The target is a bacterial pyridoxamine 5'-phosphate oxidase N-terminal domain-containing protein.

Target sequence: MSALREKVLDYLMARHSMTIASHGEEGVWAATVFYVHDGFRLYFLSAPTTRHSRNIAHDGRIAITIQEDCADWPEIKGIQAEGRAVEVSGAEESRARELYGEKYPVVGKIAQAPAFIVKALAKVRWYRFDPESLYFIDNSAGFGRREAVECFNPP

Starting minibinder sequence: SDDDEALFRSPEFRREVRQAAMILAEDVEDYFAEHPGNAEGREVVRAIEAADANEWDYKHAERVLEAFDDFFEFMERKYGR

Co-folded model of the target and the binder:
């Protein structure tokens, strides 16, 4: 694993929200969701009736950003990626729940969750984002630094 | 239920419930920002604020759940297949 890949995976672990840019018949939309990751696969949950979920159902082609709020350009740090999102179920939903339980204990551990949380979670769906290209931005390492990251998970 | 109510004696359990609610609320807040006249979204927001003010006791947490249920039912009627 390269030093850059490791740095980006650490960054993904430390952050919690991403902004999704999606598109559909109603046009383009940007929405923020909580995520977890397994390598460079990102998982999130949302109701299937949200605008970004309806857009993803129309066309899974999306972009995402994970960014820090900053006052000055040397502080700019984050991820820009494009790829595909898809609704997941079965074994992959179970994997996403495990990862959520590690990062957000009550959401991901359905067997330990109170009955009313289980009921509320039945209203949402699980999605996977697979990046096809990903860039890490870190201006603290130099002006305008943006580095392409190998974002394939090992077999 | 009486079993669910007993769990709310634990401050740790209340914190876990609040965290789950905040994660789910992101979809509601997103919709409500686009549709501020939506009564179901407004009720979710009010219920969460009331729960925050009352330390997420069983009564207020239950109201949050009812508000979420109403909101997602509304969304399914409007946008469901």
């Amino acid at each position: 694993m390269s030093a850059l890949r490791e740095k980006v995976l650490d960054y993904l672990m430390a952050r919690h929200s991403m902004t999704i840019a999606s598109h559909g018949e109603e046009g383009v939309w940007a929405a923020t969701v909580f995520y977890v990751h397994d390598g460079f696969r990102l998982y999130f949950l949302s109701a299937p009736t949200t605008r970004h979920s309806r857009n993803i159902a129309h066309d899974g082609r999306i972009a995402i950003t994970i960014q820090e709020d900053c006052a000055d350009w040397p502080e700019i740090k984050g991820i820009q990626a494009e790829g595909r999102a898809v609704e997941v179920s079965g074994a992959e939903e179970s994997r996403a729940r495990e990862l959520y339980g590690e990062k957000y204990p009550v959401v991901g551990k359905i067997a330990q969750a109170p009955a009313f949380i289980v009921k509320a979670l039945a209203k949402v769906r699980w999605y996977r984002f697979d990046p096809e290209s990903l860039y890490f931005i870190d201006n603290s390492a130099g002006f305008g630094r943006r580095e392409a990251v190998e974002c394939f998970n090992p077999p | 239920s009486d079993d669910d109510e007993a769990l709310f004696r634990s401050p740790e359990f209340r914190r876990e419930v609040r965290q789950a609610a905040m994660i789910l609320a992101e979809d509601v807040e997103d919709y409500f920002a686009e549709h501020p006249g939506n009564a179901e979204g407004r009720e979710v927001v009010r219920a969460i604020e009331a729960a925050d003010a009352n330390e997420w006791d069983y009564k207020h947490a239950e109201r949050v759940l009812e508000a979420f249920d109403d909101f997602f039912e509304f969304m399914e009627r409007k946008y469901g297949r």

Every structure and binding effect here is a computational prediction, with no experimental measurement behind it.

## Round 1: F8M/Q19G

If F8M/Q19G went into the binder, would the complex be more or less stable?

Prediction: Far less stable. In the starting binder, F8 on helix 1 rests against target F116, while Q19 on helix 2 grazes target Y104 and P105. The mutant cannot be placed reliably on the target. Losing an aromatic contact could matter, as could putting a flexible glycine in a helix. The starting design remains the running best.

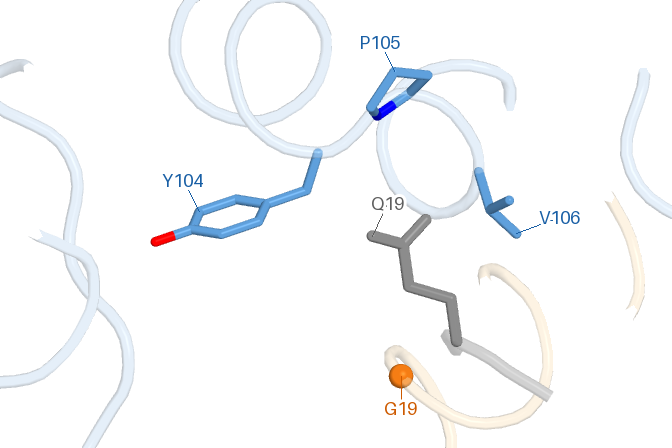
Q19G near target Y104, P105 and V106, with the old side chain in gray, the new residue in orange and target residues in blue. Here and below, any dashes link polar atoms that lie close in one sampled model; some don't hold up in repeat predictions, and the text doesn't count them.

## Round 2: E26T

Does E26T help, hurt or make no difference?

Prediction: It helps greatly. Binder position 26, on helix 2, lies against target F34 both before and after, so the contacts alone do not explain the gain. A plausible reading is that a short, uncharged threonine suits this nonpolar ring better than a carboxylate, which is costly to shield from water. E26T joins the running best.

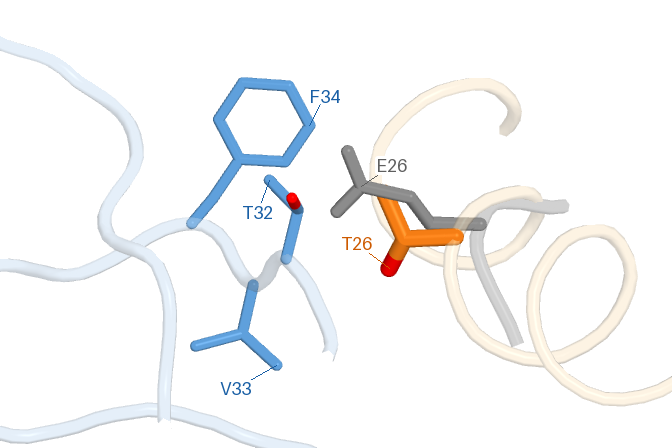
E26T beside target T32, V33 and F34.

## Round 3: L65M/E73D

Would you expect L65M/E73D to help the binder engage the target?

Prediction: Yes, it should help. Both mutations sit on helix 4. Binder L65 touches target F116 and I117, and the longer, more flexible methionine also reaches target A120. Binder D73 keeps the salt bridge that E73 makes with target K123. Broader hydrophobic coverage is a likely explanation, though neither mutation is tested alone. Both are carried forward.

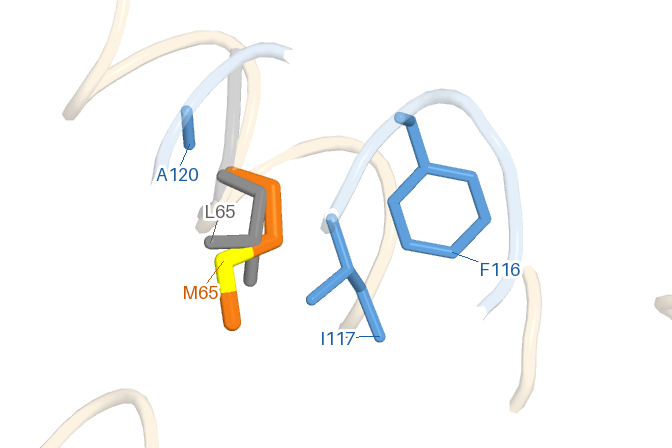
L65M with target F116, I117 and A120.

## Round 4: D27L/F72L

Does D27L/F72L strengthen binding?

Prediction: No, binding stays about the same. On helix 2, binder L27 still lies against target S46 and T50 but loses the aspartate's hydrogen bonds to target S46 and the A47 backbone. On helix 4, F72L keeps contact with target K123 while letting go of A47 and V124.

Contacts gained elsewhere may compensate: binder D4 hydrogen-bonds to the backbone of target A115, and binder A61 meets target F116. Neither mutation is kept.

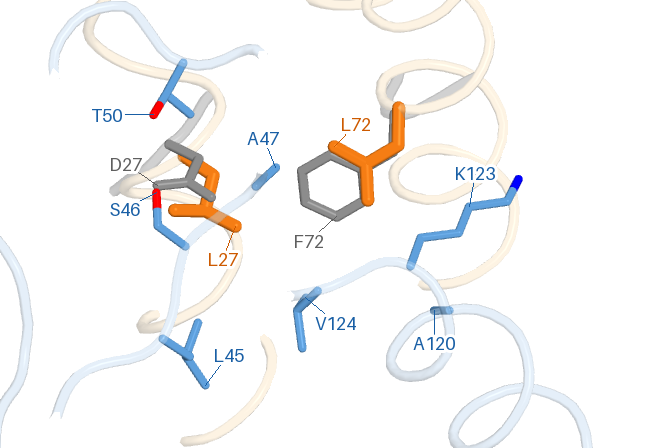
D27L/F72L among target S46, A47, T50, K123 and V124.

## Round 5: E62K/M65F

With E62K/M65F in the binder, is the complex more or less stable?

Prediction: More stable. These helix 4 positions keep their partners: binder residue 62 touches target F116, and residue 65 covers target F116, I117 and A120. A rigid aromatic ring may fit that hydrophobic patch more snugly than methionine, but the charge reversal at 62 could also contribute. Both mutations enter the running best.

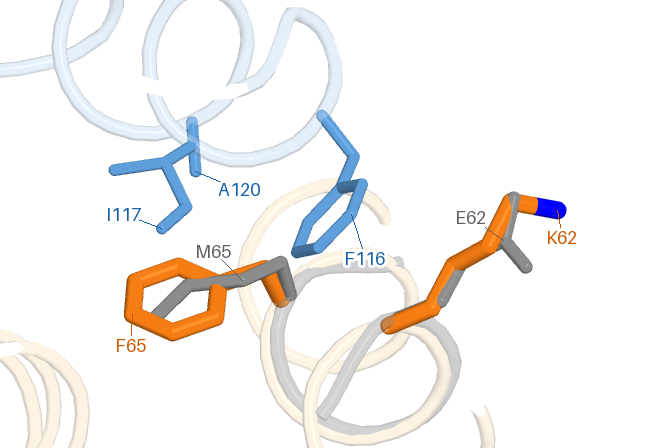
E62K/M65F next to target F116, I117 and A120.

## Round 6: D4F/F65Y

How would you rate D4F/F65Y: helpful, harmful or neutral?

Prediction: Very harmful. On helix 1, D4F preserves contact with target P114 but removes the hydrogen bond to the target's A115 backbone. Binder Y65 retains only target F116, losing I117 and A120. The binder shifts, and its L7, E16 and F72 part from target P114, P105 and V124, respectively.

Tyrosine's hydroxyl may be hard to accommodate in a nonpolar patch, although D4F could share the blame. The pair is dropped.

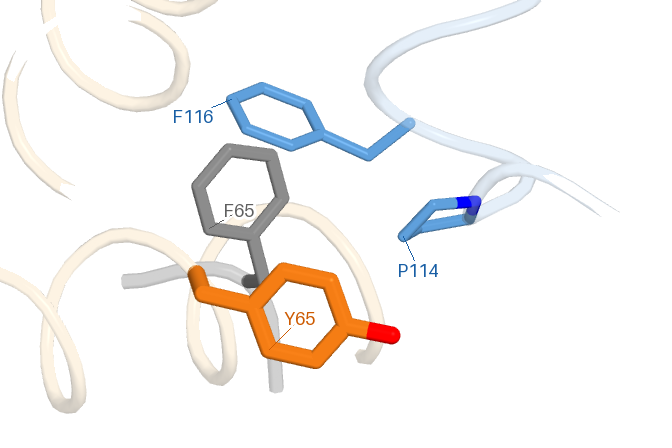
F65Y near target P114 and F116, with the old binder laid onto the new pose.

## Round 7: L7A/W56F

Should L7A/W56F help the binder engage its target?

Prediction: No, engagement seems unaffected. Trimming binder L7 to alanine removes its contact with target P114, which suggests that this helix 1 contact is dispensable. Binder residue 56 sits in a loop and has no lasting contact with the target as either tryptophan or phenylalanine. The running best is unchanged.

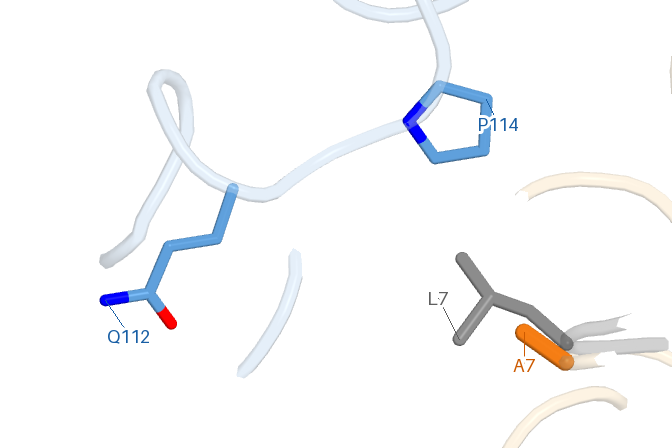
L7A near target Q112 and P114.

## Round 8: E16W

Does E16W make the binder hold the target more tightly?

Prediction: No, binding gets much weaker. Binder E16, on helix 2, leans on target P105, whereas tryptophan meets target V106, K109 and I117. Meanwhile, binder A20 loses target V106, binder I23 loses target Y104, and binder F72 loses target V124. The bulky ring seems to make room for itself at the expense of the wider fit. E16W is discarded.

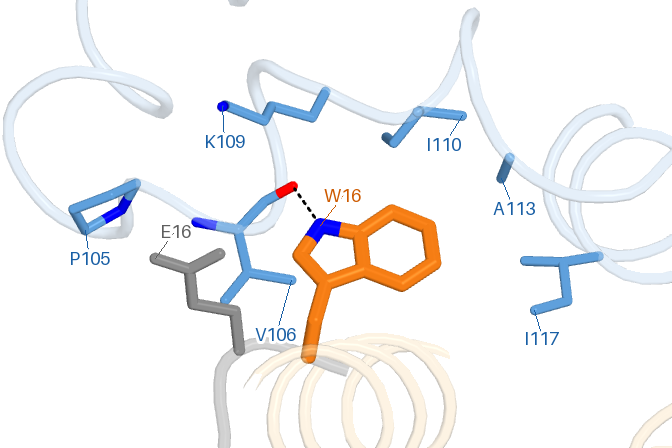
E16W among target P105, V106, K109 and I117.

## Round 9: D30E/H60T

Would D30E/H60T leave the complex more or less stable?

Prediction: About equally stable. Binder D30, on helix 2, touches and hydrogen-bonds to target W29. The longer glutamate keeps this and extends to target A31, R51 and H52, hydrogen-bonding to H52 and to the backbone of R51 and H52. Binder position 60, on helix 4, has no consistent partner either way.

The cost of pulling a charge out of water may cancel the new bonds. Neither mutation is retained.

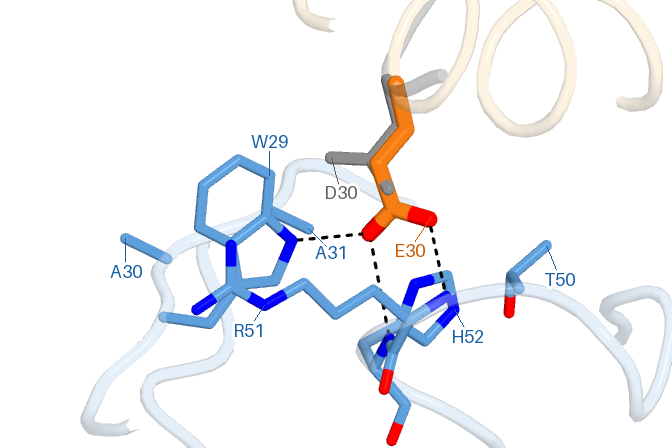
D30E with target W29, A31, R51 and H52.

## Round 10: F8E/M75L

Is F8E/M75L a help, a hindrance or neutral?

Prediction: A major hindrance. In the running best, binder F8 meets target F116, and binder M75 on helix 4 meets target T49. No dependable bound arrangement emerges for the mutant, so its contacts are unknown. A carboxylate is probably a poor replacement for a ring beside target F116, but the effect of M75L cannot be separated out. Both are left behind.

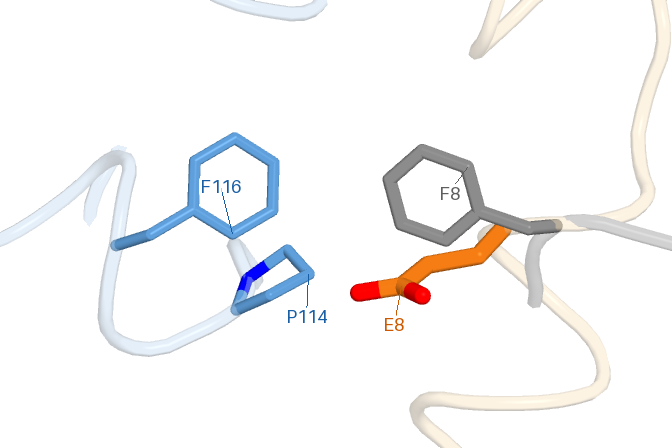
F8E near target P114 and F116.

## Round 11: D4V/M22E

Would you expect better engagement from D4V/M22E?

Prediction: No, it looks much the same. Binder V4 still touches target P114 but lacks the aspartate's hydrogen bond to the target's A115 backbone. On helix 2, binder residue 22 only brushes target F34, before and after. Binder L7 and F65 also slip off target P114 and A120, respectively. These losses appear tolerable, and the running best stands.

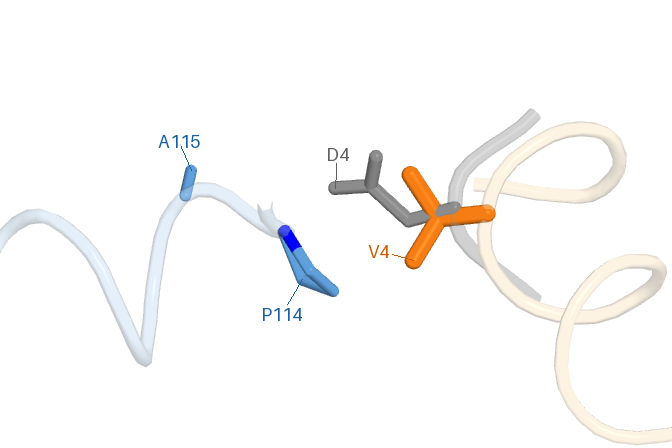
D4V beside target P114 and A115.

## Round 12: T26V/D30E

Does binding get stronger with T26V/D30E?

Prediction: No, it stays roughly level. Binder T26 now only skims target T32, V33 and F34. Valine settles against that F34 ring, as does binder M22, and binder E30 repeats its round 9 contacts with target W29, A31, R51 and H52.

Valine resembles threonine in shape but has no hydroxyl, which fits the idea that position 26 mainly benefits from being compact and uncharged. The pair is not adopted.

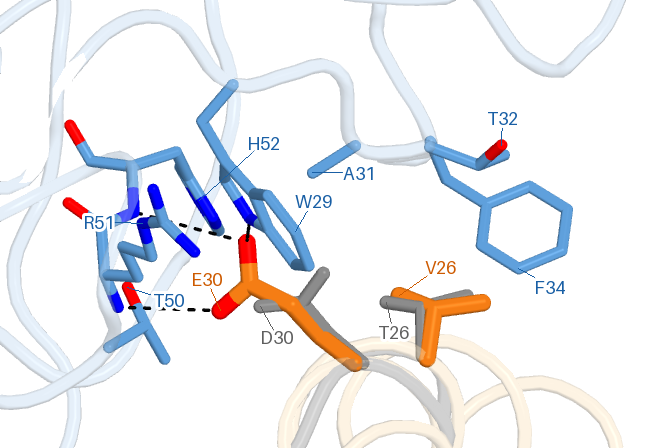
T26V/D30E with target W29, T32, F34, R51 and H52.

## Round 13: D73S

If D73S went into the binder, would the complex gain or lose stability?

Prediction: It is about equally stable. The salt bridge between binder D73 and target K123 becomes a hydrogen bond from serine. A neutral polar group seems to suffice, perhaps because binder D69 also pairs with that lysine. The running best keeps D73.

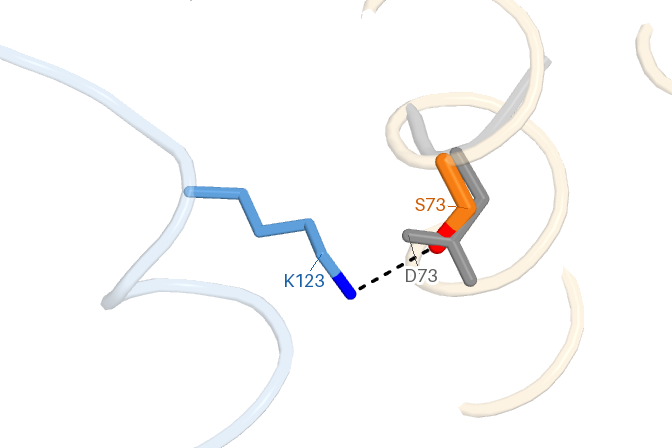
D73S beside target K123.

## Round 14: F72E

Rate F72E: does it help, hurt or change little?

Prediction: It hurts. Binder F72 nestles against target A47, K123 and V124. Glutamate holds on to K123 alone among these and adds a hydrogen bond to target T49, while binder D27 loses its hydrogen bond to target S46. Leucine is tolerated here in round 4, alongside D27L, so nonpolar character may matter more than the ring itself. F72 stays.

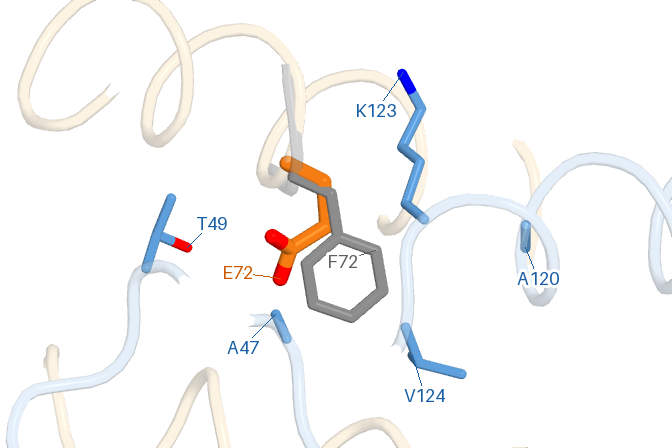
F72E among target A47, T49, K123 and V124.

## Round 15: D4Q

Is D4Q likely to help the binder engage the target?

Prediction: No, engagement appears unchanged. Like aspartate, glutamine at binder position 4 touches target P114 and hydrogen-bonds to the backbone of target A115, so the negative charge seems unnecessary. Binder L7 loses target P114, again at little apparent cost. D4Q is not carried forward.

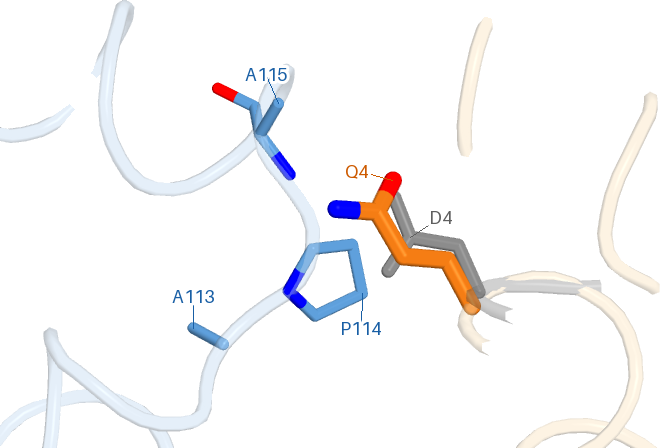
D4Q near target A113, P114 and A115.

## Round 16: L7Y/I23S

Does L7Y/I23S strengthen the binder's grip?

Prediction: No, binding becomes far weaker. Binder I23, on helix 2, fits against target F34, L45 and Y104, whereas serine makes only glancing contact with target F34, L45, Y100 and V107. L7Y trades target P114 for a faint touch on V106. Binder D4, F8 and F65 lose target P114, F116 and A120, respectively, though binder E16 gains target V106.

Leaving a hydrophobic site underfilled is a likely cause, but the larger tyrosine may also disturb helix 1. Both mutations are dropped.

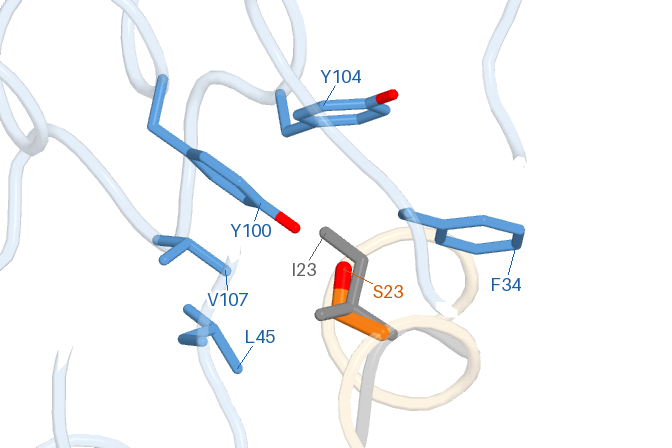
I23S among target F34, L45, Y100, Y104 and V107.

## Round 17: F8G

Would the complex be more or less stable with F8G?

Prediction: Less stable. Glycine has no side chain to replace the contact between binder F8 and target F116, and binder L7 also comes away from target P114. This single mutation shows that position 8 matters in the predictions, probably through ring packing and possibly through helix stability. The running best keeps F8.

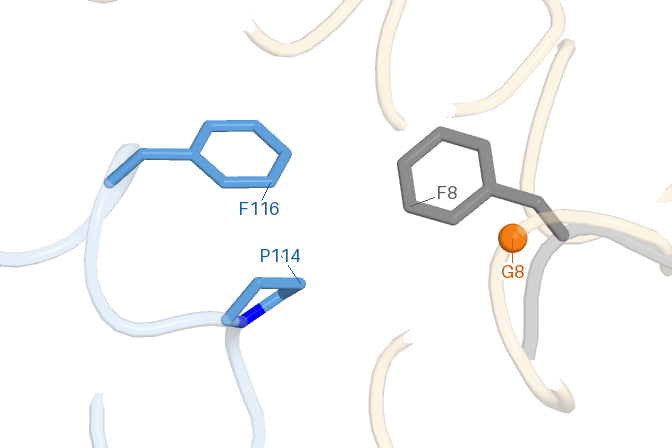
F8G near target P114 and F116.

## The overall best design

The best design is the one from round 5, which ranks far above the start and has a confidently predicted interface. It carries E26T/E62K/L65F/E73D, with position 65 passing through methionine on the way.

Final sequence: SDDDEALFRSPEFRREVRQAAMILATDVEDYFAEHPGNAEGREVVRAIEAADANEWDYKHAKRVFEAFDDFFDFMERKYGR

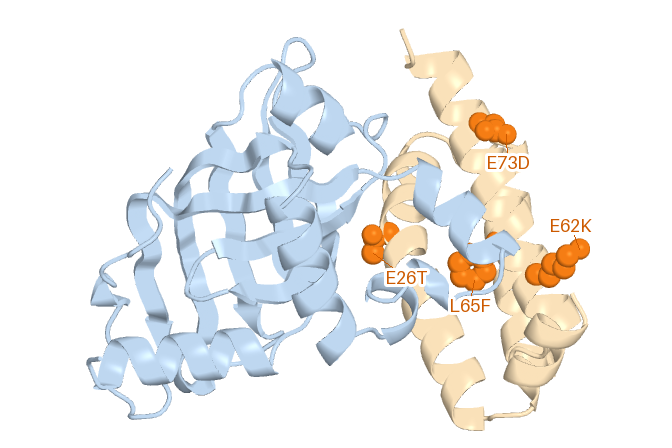
The whole final complex, with the target in pale blue, the binder in pale orange and the side chains that differ from the start as orange spheres.

## What this target wants from a binder

The predictions favor nonpolar cover for the target helix bearing F116, I117 and A120, supplied by phenylalanines at binder positions 8 and 65. They also favor a hydrophobic residue at binder 72, near target A47, K123 and V124, and probably at binder 23, against target F34, L45 and Y104. The evidence for positions 23 and 65 comes only from paired mutations. The clearest single gain comes from a compact, uncharged residue at binder 26, beside target F34.

Polar positions look more forgiving. Binder 4 and 73 accept neutral side chains, and extra hydrogen bonds from binder 30 bring no predicted benefit. The modelled salt bridges from binder E34 to target R51, and from binder D69 to target K119 and K123, remain untested.

The predictions argue against glutamate at binder 26 or 72, glycine at 8 and tryptophan at 16. Less directly, they warn against methionine or glutamate at 8, glycine at 19, serine at 23 and tyrosine at 65. Overall, they favor nonpolar side chains sized to fit the target's hydrophobic patches without disturbing the surrounding contacts.